# Designing a minibinder against a Lachnospiraceae HD domain-containing protein

The starting design was a 64-residue helical minibinder, modelled with its central loop lying across an HD domain-containing protein from Lachnospiraceae.

Target sequence: MKRIDQILSHPVFREQFALLQEAEKDRIFCRHTMEHFLDVARLMYIYNLEDQAGFSKEMIYATGLLHDIGRYEQMEKGTPHHLAGARLAERILTDCDFSLTEQKSILAAIRSHRVKDTAETPLFSRYLYRADKQSRNCLYCPARNACNWPEEKMNLTICY

Starting design: MLTAKERYKLLIEYKEKYGPQEFYKEFEGLPHYDDDISDEEYFRSVAEWLKENKPDFVEWLESQ

Backbone model:
Amino acid sequence: MKRIDQILSHPVFREQFALLQEAEKDRIFCRHTMEHFLDVARLMYIYNLEDQAGFSKEMIYATGLLHDIGRYEQMEKGTPHHLAGARLAERILTDCDFSLTEQKSILAAIRSHRVKDTAETPLFSRYLYRADKQSRNCLYCPARNACNWPEEKMNLTICY
Amino acid sequence: MLTAKERYKLLIEYKEKYGPQEFYKEFEGLPHYDDDISDEEYFRSVAEWLKENKPDFVEWLESQ
Repeated sequence: MKRIDQILSHPVFREQFALLQEAEKDRIFCRHTMEHFLDVARLMYIYNLEDQAGFSKEMIYATGLLHDIGRYEQMEKGTPHHLAGARLAERILTDCDFSLTEQKSILAAIRSHRVKDTAETPLFSRYLYRADKQSRNCLYCPARNACNWPEEKMNLTICY
Repeated sequence: MLTAKERYKLLIEYKEKYGPQEFYKEFEGLPHYDDDISDEEYFRSVAEWLKENKPDFVEWLESQ
């Protein structure tokens, strides 16, 4: 995936990812790691294949890699990460030759991924929201005993 | 004096000792973790809730 390699080497992506890893190095609850980003992308790709929705692999992986790119700015300045993330992602996607049509879908998904989706929410945006919720395994999480999430929100089974 | 993080660790040790069902009955309304805040912000929200809702428990923790 050529454009995904461009995202991974993009100076804004590299800087924001490195800052986020350093800021979260002592975080005991859900961290925002490369493993998390790739799990989200892989779940979205699985949903896409099962539904025969026809979204491109590069659109899906770009979305998984970029959906939390705004978290360091949220920590530093208080900007909501879905808004900061959309701004940063637009710059990266433009530089990595994503079309305006591709960017529209990716940025819409990023802007909405922290807001509960509805039946009117575009399918691609619903894939990101669902993948973000399903990407973590709570049953074997090292922080499970310390985690105060309600059991009905936890991922206590393997769904994918 | 205990930090918010140290108090949270002792709270979790208490939960482990007495079982989650009994713990959540006694501590109904305890703030849930939120992915949008830092661990420190979460620990402080729990510490504030305990101070307001379980002052005798807080005194017991500080005496440890």

In that binder loop, Asp35 formed salt bridges with target Arg27 and Arg71, and Asp36 with target Arg71 and Arg114, while residues 30–33 lay along target Asn148, Trp149 and Pro150. Binder Tyr8, Tyr33, Tyr42 and Phe43 clustered around target Phe29, and the first helix rested against target Asn145 and Ala146. All structures were computed, and all outcomes came from comparing predicted interfaces, not from measurement.

Each candidate was built from and compared with the parent sequence, the best design up to that point.

1. The binder with Ile12Val + Lys15His + Pro31Thr + Tyr42Phe was a weaker predicted hit than the parent sequence. Ile12 had touched target Ala146, and Lys15 had hydrogen-bonded to the backbone of target Asn145. Shorter side chains may have loosened the first helix, but the candidate could not be placed reliably.

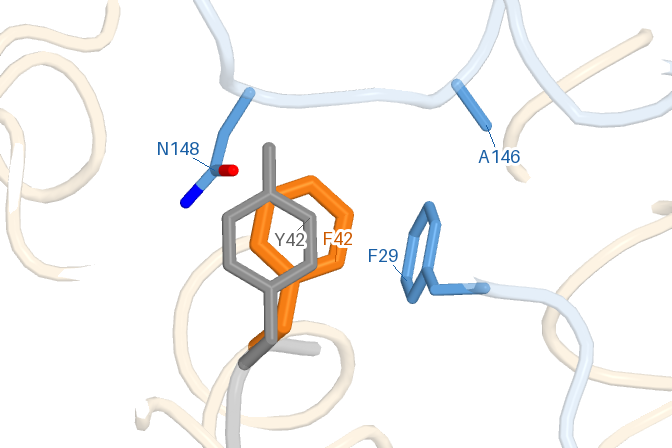
Tyr42Phe beside target Phe29, Ala146 and Asn148, with the old side chain gray, the new one orange and target residues blue. Here and below, any dashes link polar atoms that lie close in one sampled model; the discussion ignores those that don't recur across predictions.

2. In silico, the His32Trp candidate's affinity was on par with the parent's. The larger ring lay against target Asn148, Trp149, Pro150 and Lys153 but gave up a hydrogen bond to the Asn148 backbone, while binder Asp35 lost its salt bridge to target Arg27. Gains and losses apparently cancelled, and the parent was kept.

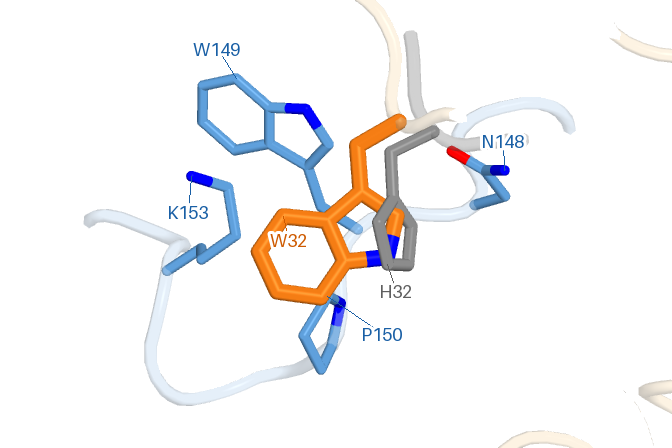
His32Trp with target Asn148, Trp149, Pro150 and Lys153.

3. Once Asp35Trp + Asp36Tyr + Tyr42Ala was introduced, the predicted interaction was undermined. No dependable binding geometry emerged. Plausibly, bulky neutral rings could not replace carboxylates among the target's arginines, and alanine could not cover target Phe29 as tyrosine had.

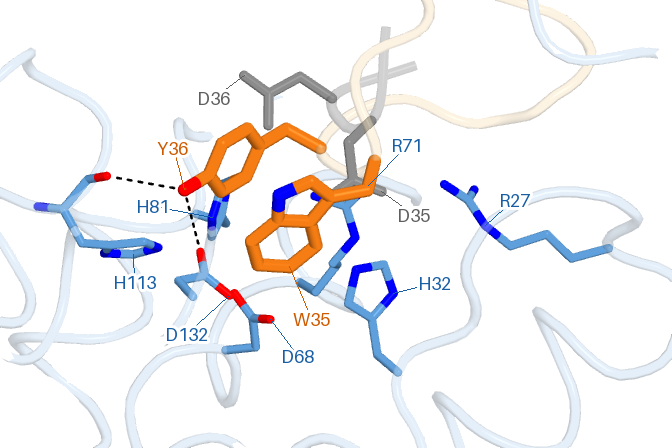
Asp35Trp + Asp36Tyr with target residues including Arg27, Arg71 and His81.

4. The computed effect of Lys15Pro + Glu16Leu + Asp35His + Asp39Trp was to reduce binding. The replaced residues had made polar contacts with target Arg27, Ile28, Arg71 and Asn145, and proline tends to disrupt a helix. With the new arrangement uncertain, no single cause could be assigned.

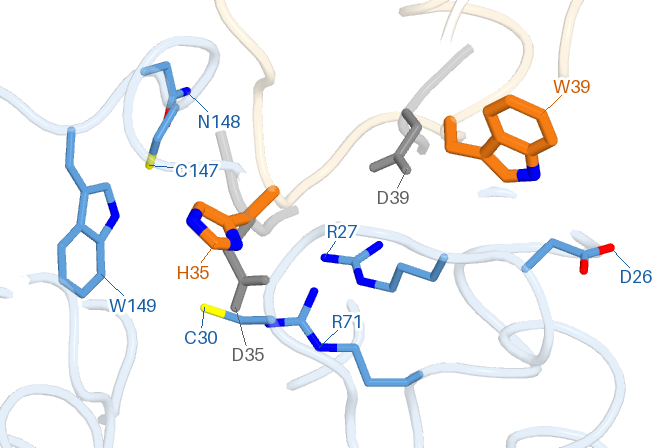
Asp35His + Asp39Trp near target Asp26, Arg27, Cys30 and Arg71.

5. In the model, Asp35Gly + Ser38Arg appeared to leave the design no better or worse at binding. Glycine kept the backbone hydrogen bonds to target Arg27 and Arg71 without the salt bridges, while Arg38 reached target Met75 and paired with target Glu76. Either the new pair compensated or the charge at position 35 mattered little. Neither mutation was retained.

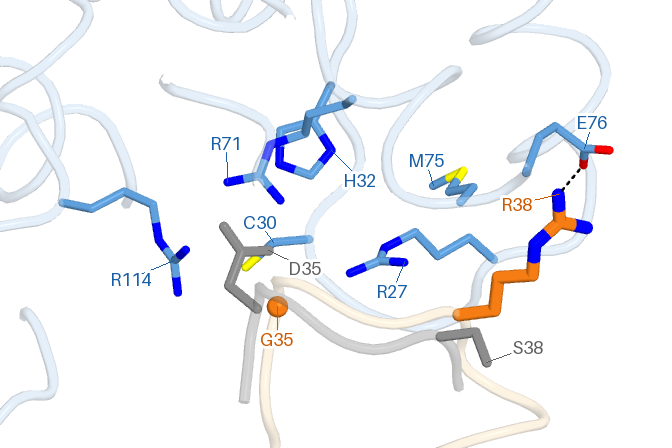
Asp35Gly + Ser38Arg with target Arg27, Arg71, Met75 and Glu76.

6. The candidate with Leu30Gln + Asp35Tyr + Asp36Trp was predicted to bind more weakly than the parent sequence. Its position on the target was unresolved. As in candidate 3, aromatic rings replaced both aspartates, suggesting that the target's arginine patch preferred some negative charge, less bulk, or both.

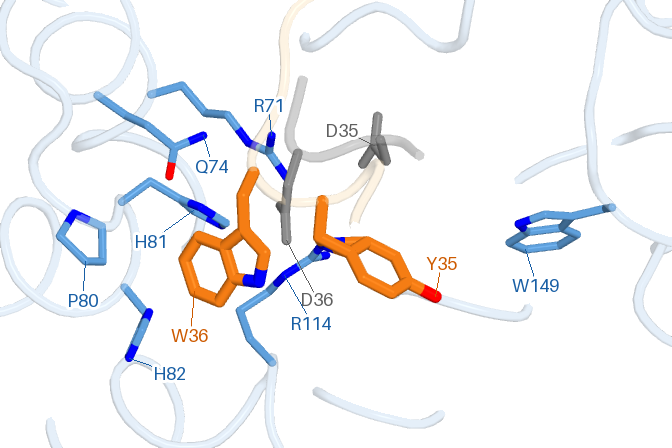
Asp35Tyr + Asp36Trp near target Arg71, Gln74, His81 and Arg114.

7. For Glu16His + Tyr33Pro + Asp35Ser + Ser45Ala, computed affinity roughly matched that of the parent, which stayed in place. Side chains that had bonded to target Asn145, Arg27 and Arg71 were gone, but the modelled complex was too uncertain to explain the tie or establish that these losses were harmless.

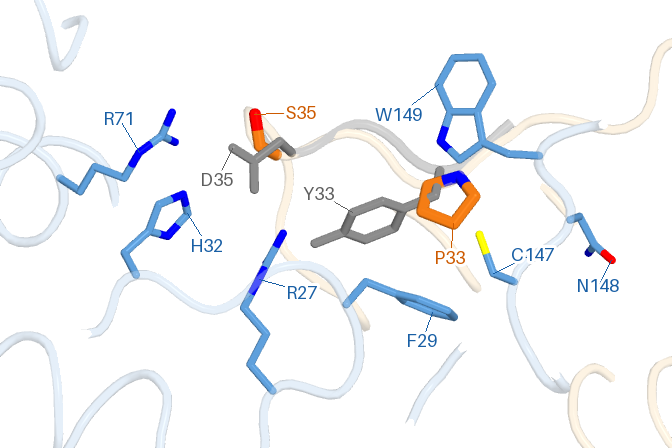
Tyr33Pro + Asp35Ser with target Arg27, Phe29, Arg71 and Trp149.

8. With Tyr24His + Tyr33Pro in place, the predicted interaction was strengthened. Pro33 lost tyrosine's hydrogen bond to target Arg27 but nestled against target Phe29, Cys147 and Trp149, and the backbone of binder Asp34 now bonded to that arginine. His24 added contact with target Pro150. Proline may have fitted this nonpolar patch and stiffened the loop, although either mutation could have supplied the gain. This became the parent sequence.

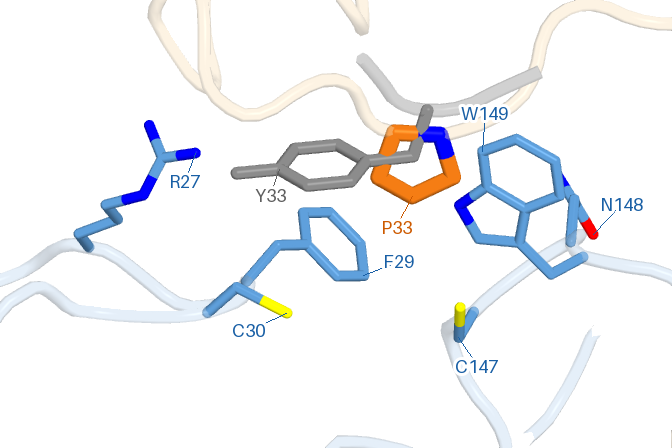
Tyr33Pro among target Arg27, Phe29, Cys147 and Trp149.

9. What Tyr8Leu + Ile12Ala + Asp35Glu + Ser38Asn did was reduce predicted binding. Leu8 lacked tyrosine's contact with target Phe29 and its hydrogen bonds to target Ala146 and Asn148, and Ala12 no longer touched that alanine. Glu35 gained a salt bridge to target Arg136 but approached the like-charged target Asp132. Poorer packing and repulsion may both have contributed.

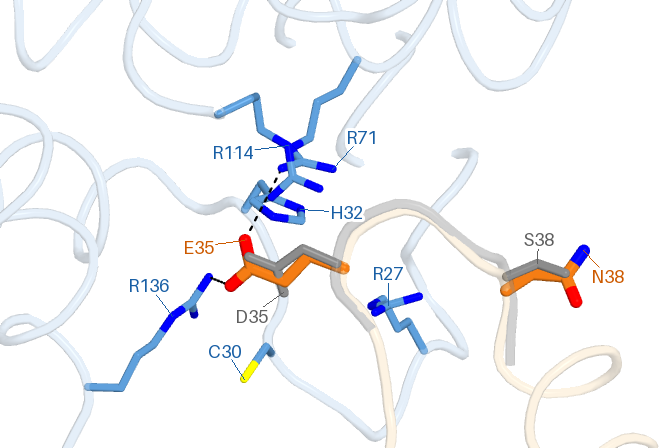
Asp35Glu + Ser38Asn with target Arg27, His32, Arg71 and Arg136.

10. In the model, Asp36Gln + Asp39Tyr + Tyr42Thr left the design far worse at binding, with no trustworthy placement. Asp36 had paired with target Arg71 and Arg114, Asp39 had paired with target Arg27, and Tyr42 had covered target Phe29. Removing both charges and the ring probably weakened several anchors together.

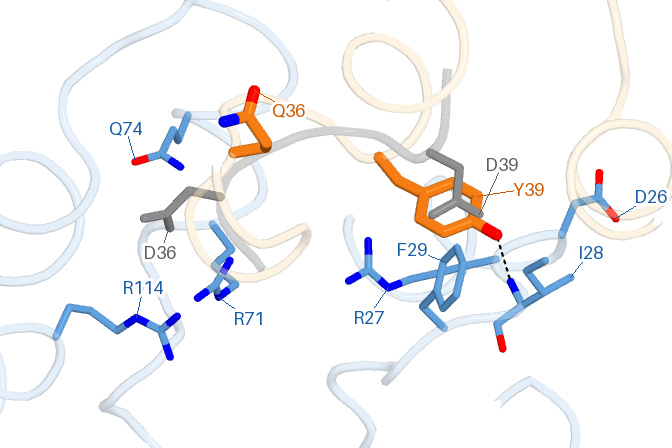
Asp36Gln + Asp39Tyr near target Arg27, Ile28, Arg71 and Arg114.

11. The binder with Leu30Ile was a stronger predicted hit and became the parent sequence. Leucine had rested on target Asn148, whereas isoleucine only grazed it, and binder Asp39 lost its salt bridge to target Arg27. The contacts did not explain the improvement.

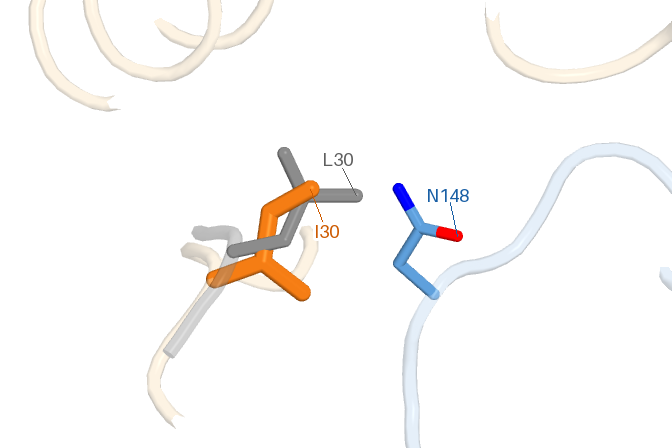
Leu30Ile beside target Asn148.

12. In silico, the affinity of Lys5Arg + Asp35Pro + Tyr42Phe improved over the parent's, and all three mutations were carried forward. Pro35 gave up a salt bridge to target Arg71 but touched target Cys30, and its backbone bonded to target Arg27 as well as Arg71. Phe42 stayed on target Phe29 without tyrosine's hydrogen bond to target Asn148, while Arg5 scarcely reached target Ile28. Shape may have mattered more than charge at position 35, though that mutation was not tested alone.

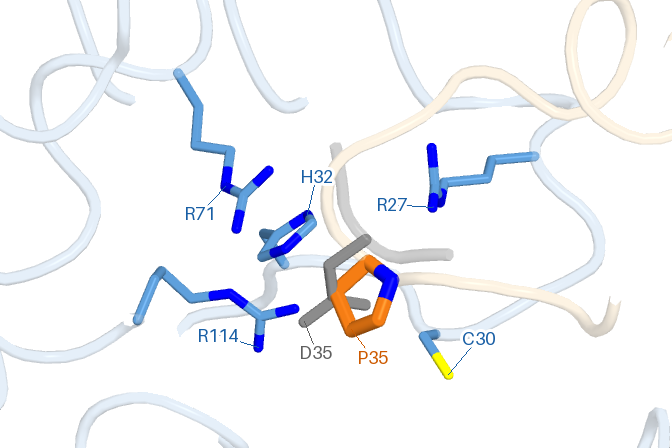
Asp35Pro with target Arg27, Cys30, His32 and Arg71.

13. Once His32Trp + Pro33Phe + Ile37Tyr was introduced, the modelled interaction was severely undermined. Trp32 lost histidine's hydrogen bonds to target Asn148, and Phe33 no longer packed against target Cys147 and Trp149. Tyr37 kept its backbone bond to target Arg27, but binder Asp34 did not. Since His32Trp had been neutral in an earlier parent, losing Pro33 was a plausible but unproven cause.

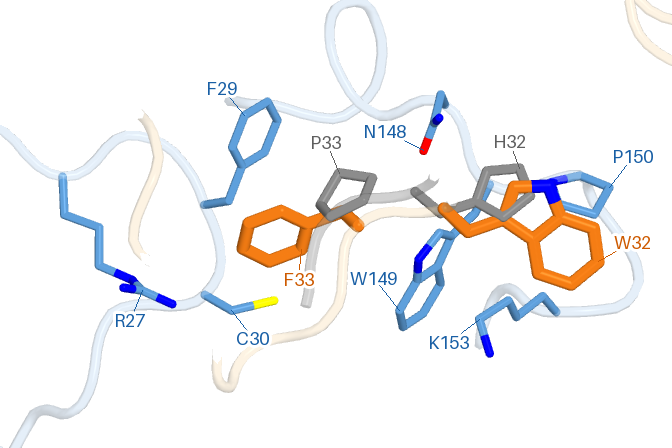
His32Trp + Pro33Phe near target Phe29, Asn148, Trp149 and Pro150.

14. The effect of Met1Gly + Arg7Ile + Lys9Phe + Glu40Gln was to boost predicted binding, making this the parent sequence. Lys9 had made no steady contact, but Phe9 lay against the nonpolar target Ile28 and Ala146, and binder Tyr8 regained contact with target Phe29. The other mutated residues made no lasting target contacts, so Phe9 was the likeliest contributor, although it was not isolated.

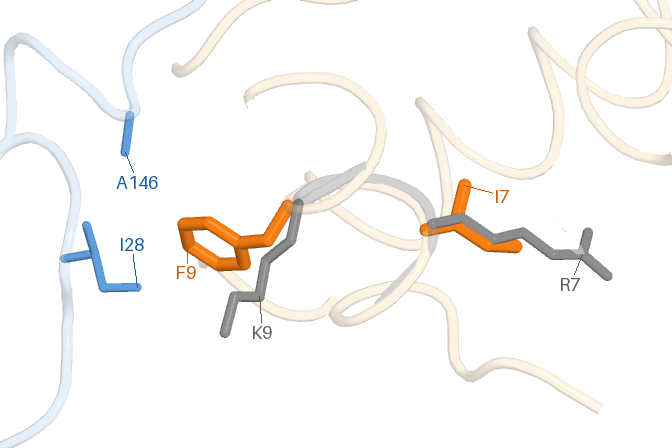
Arg7Ile + Lys9Phe with target Ile28 and Ala146.

15. In the model, Phe9Glu + Asp36Arg + Ser38Phe appeared to make the design much worse at binding. The new contacts could not be established. Presumably, glutamate suited the nonpolar patch under Phe9 poorly, and Arg36 was repelled by target Arg71 and Arg114, the aspartate's former partners.

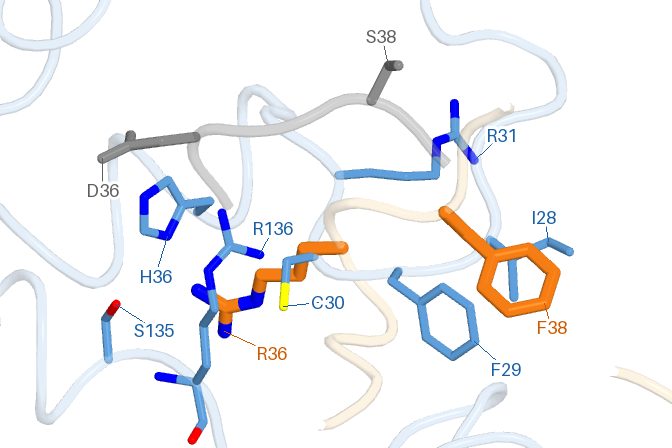
Asp36Arg + Ser38Phe, laid onto the earlier design's pose, with target Ile28, Phe29, Arg31 and Arg136.

16. The binder with Leu2Lys + Glu22Asn was predicted to be comparable to the parent sequence, which was kept. Neither position engaged the target steadily before or after mutation, consistent with the unchanged result.

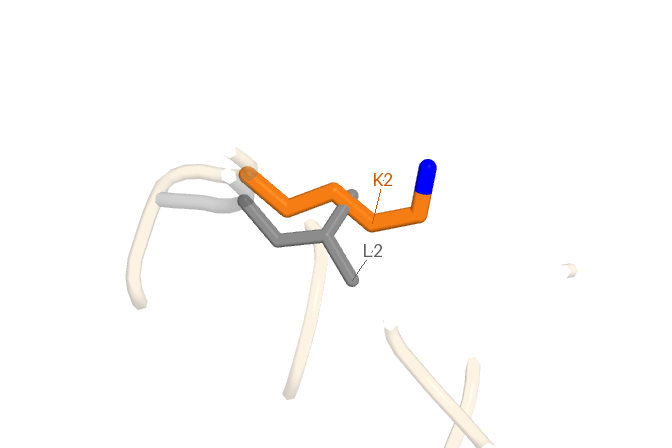
Leu2Lys, with no target residue close enough to be drawn.

17. For Pro33Tyr + Phe42Tyr, computed affinity declined sharply relative to the parent's. These restored starting residues regained hydrogen bonds to target Arg27 and Asn148, respectively. However, position 33 stopped packing against target Cys147 and Trp149, and binder Tyr8 and His32 lost their bonds to the backbone of target Asn148. The added hydrogen bonds apparently could not make up for a poorer fit nearby.

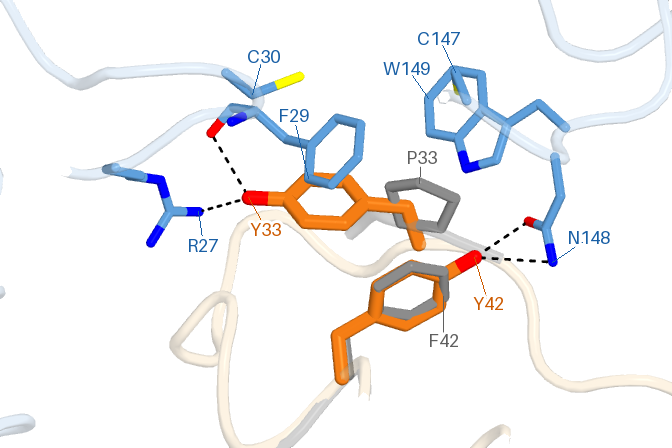
Pro33Tyr + Phe42Tyr with target Arg27, Phe29, Cys147, Asn148 and Trp149.

The best design overall was candidate 14, which had a confidently modelled interface and far better predicted binding than the start. It carried Met1Gly + Lys5Arg + Arg7Ile + Lys9Phe + Tyr24His + Leu30Ile + Tyr33Pro + Asp35Pro + Glu40Gln + Tyr42Phe.

Final sequence: GLTAREIYFLLIEYKEKYGPQEFHKEFEGIPHPDPDISDQEFFRSVAEWLKENKPDFVEWLESQ

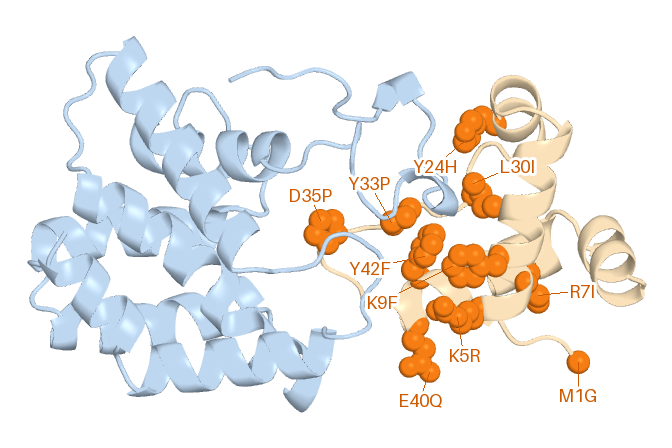
The final complex, with the target pale blue, the binder pale orange and side chains that differ from the start as orange spheres.

The predictions favored a binder that enclosed target Phe29 with Tyr8, Pro33, Phe42 and Phe43, and covered target Ile28 and Ala146 with nonpolar side chains at positions 9 and 12. In the binder loop, they favored compact prolines at 33 and 35, backbone hydrogen bonds to target Arg27 and Trp149, and, for unclear reasons, isoleucine at 30. The polar anchors were Asp36 between target Arg71 and Arg114, Asp39 against the backbone of target Ile28 and Phe29, and binder Tyr8 and His32 on target Asn148.

The predictions argued against replacing Asp36, placing aromatic rings at binder positions 35 or 39, exchanging Pro33 for an aromatic residue, or shrinking Tyr8 and Ile12. Most of these preferences were inferred from combined mutations, so they supported the overall arrangement more firmly than any single residue.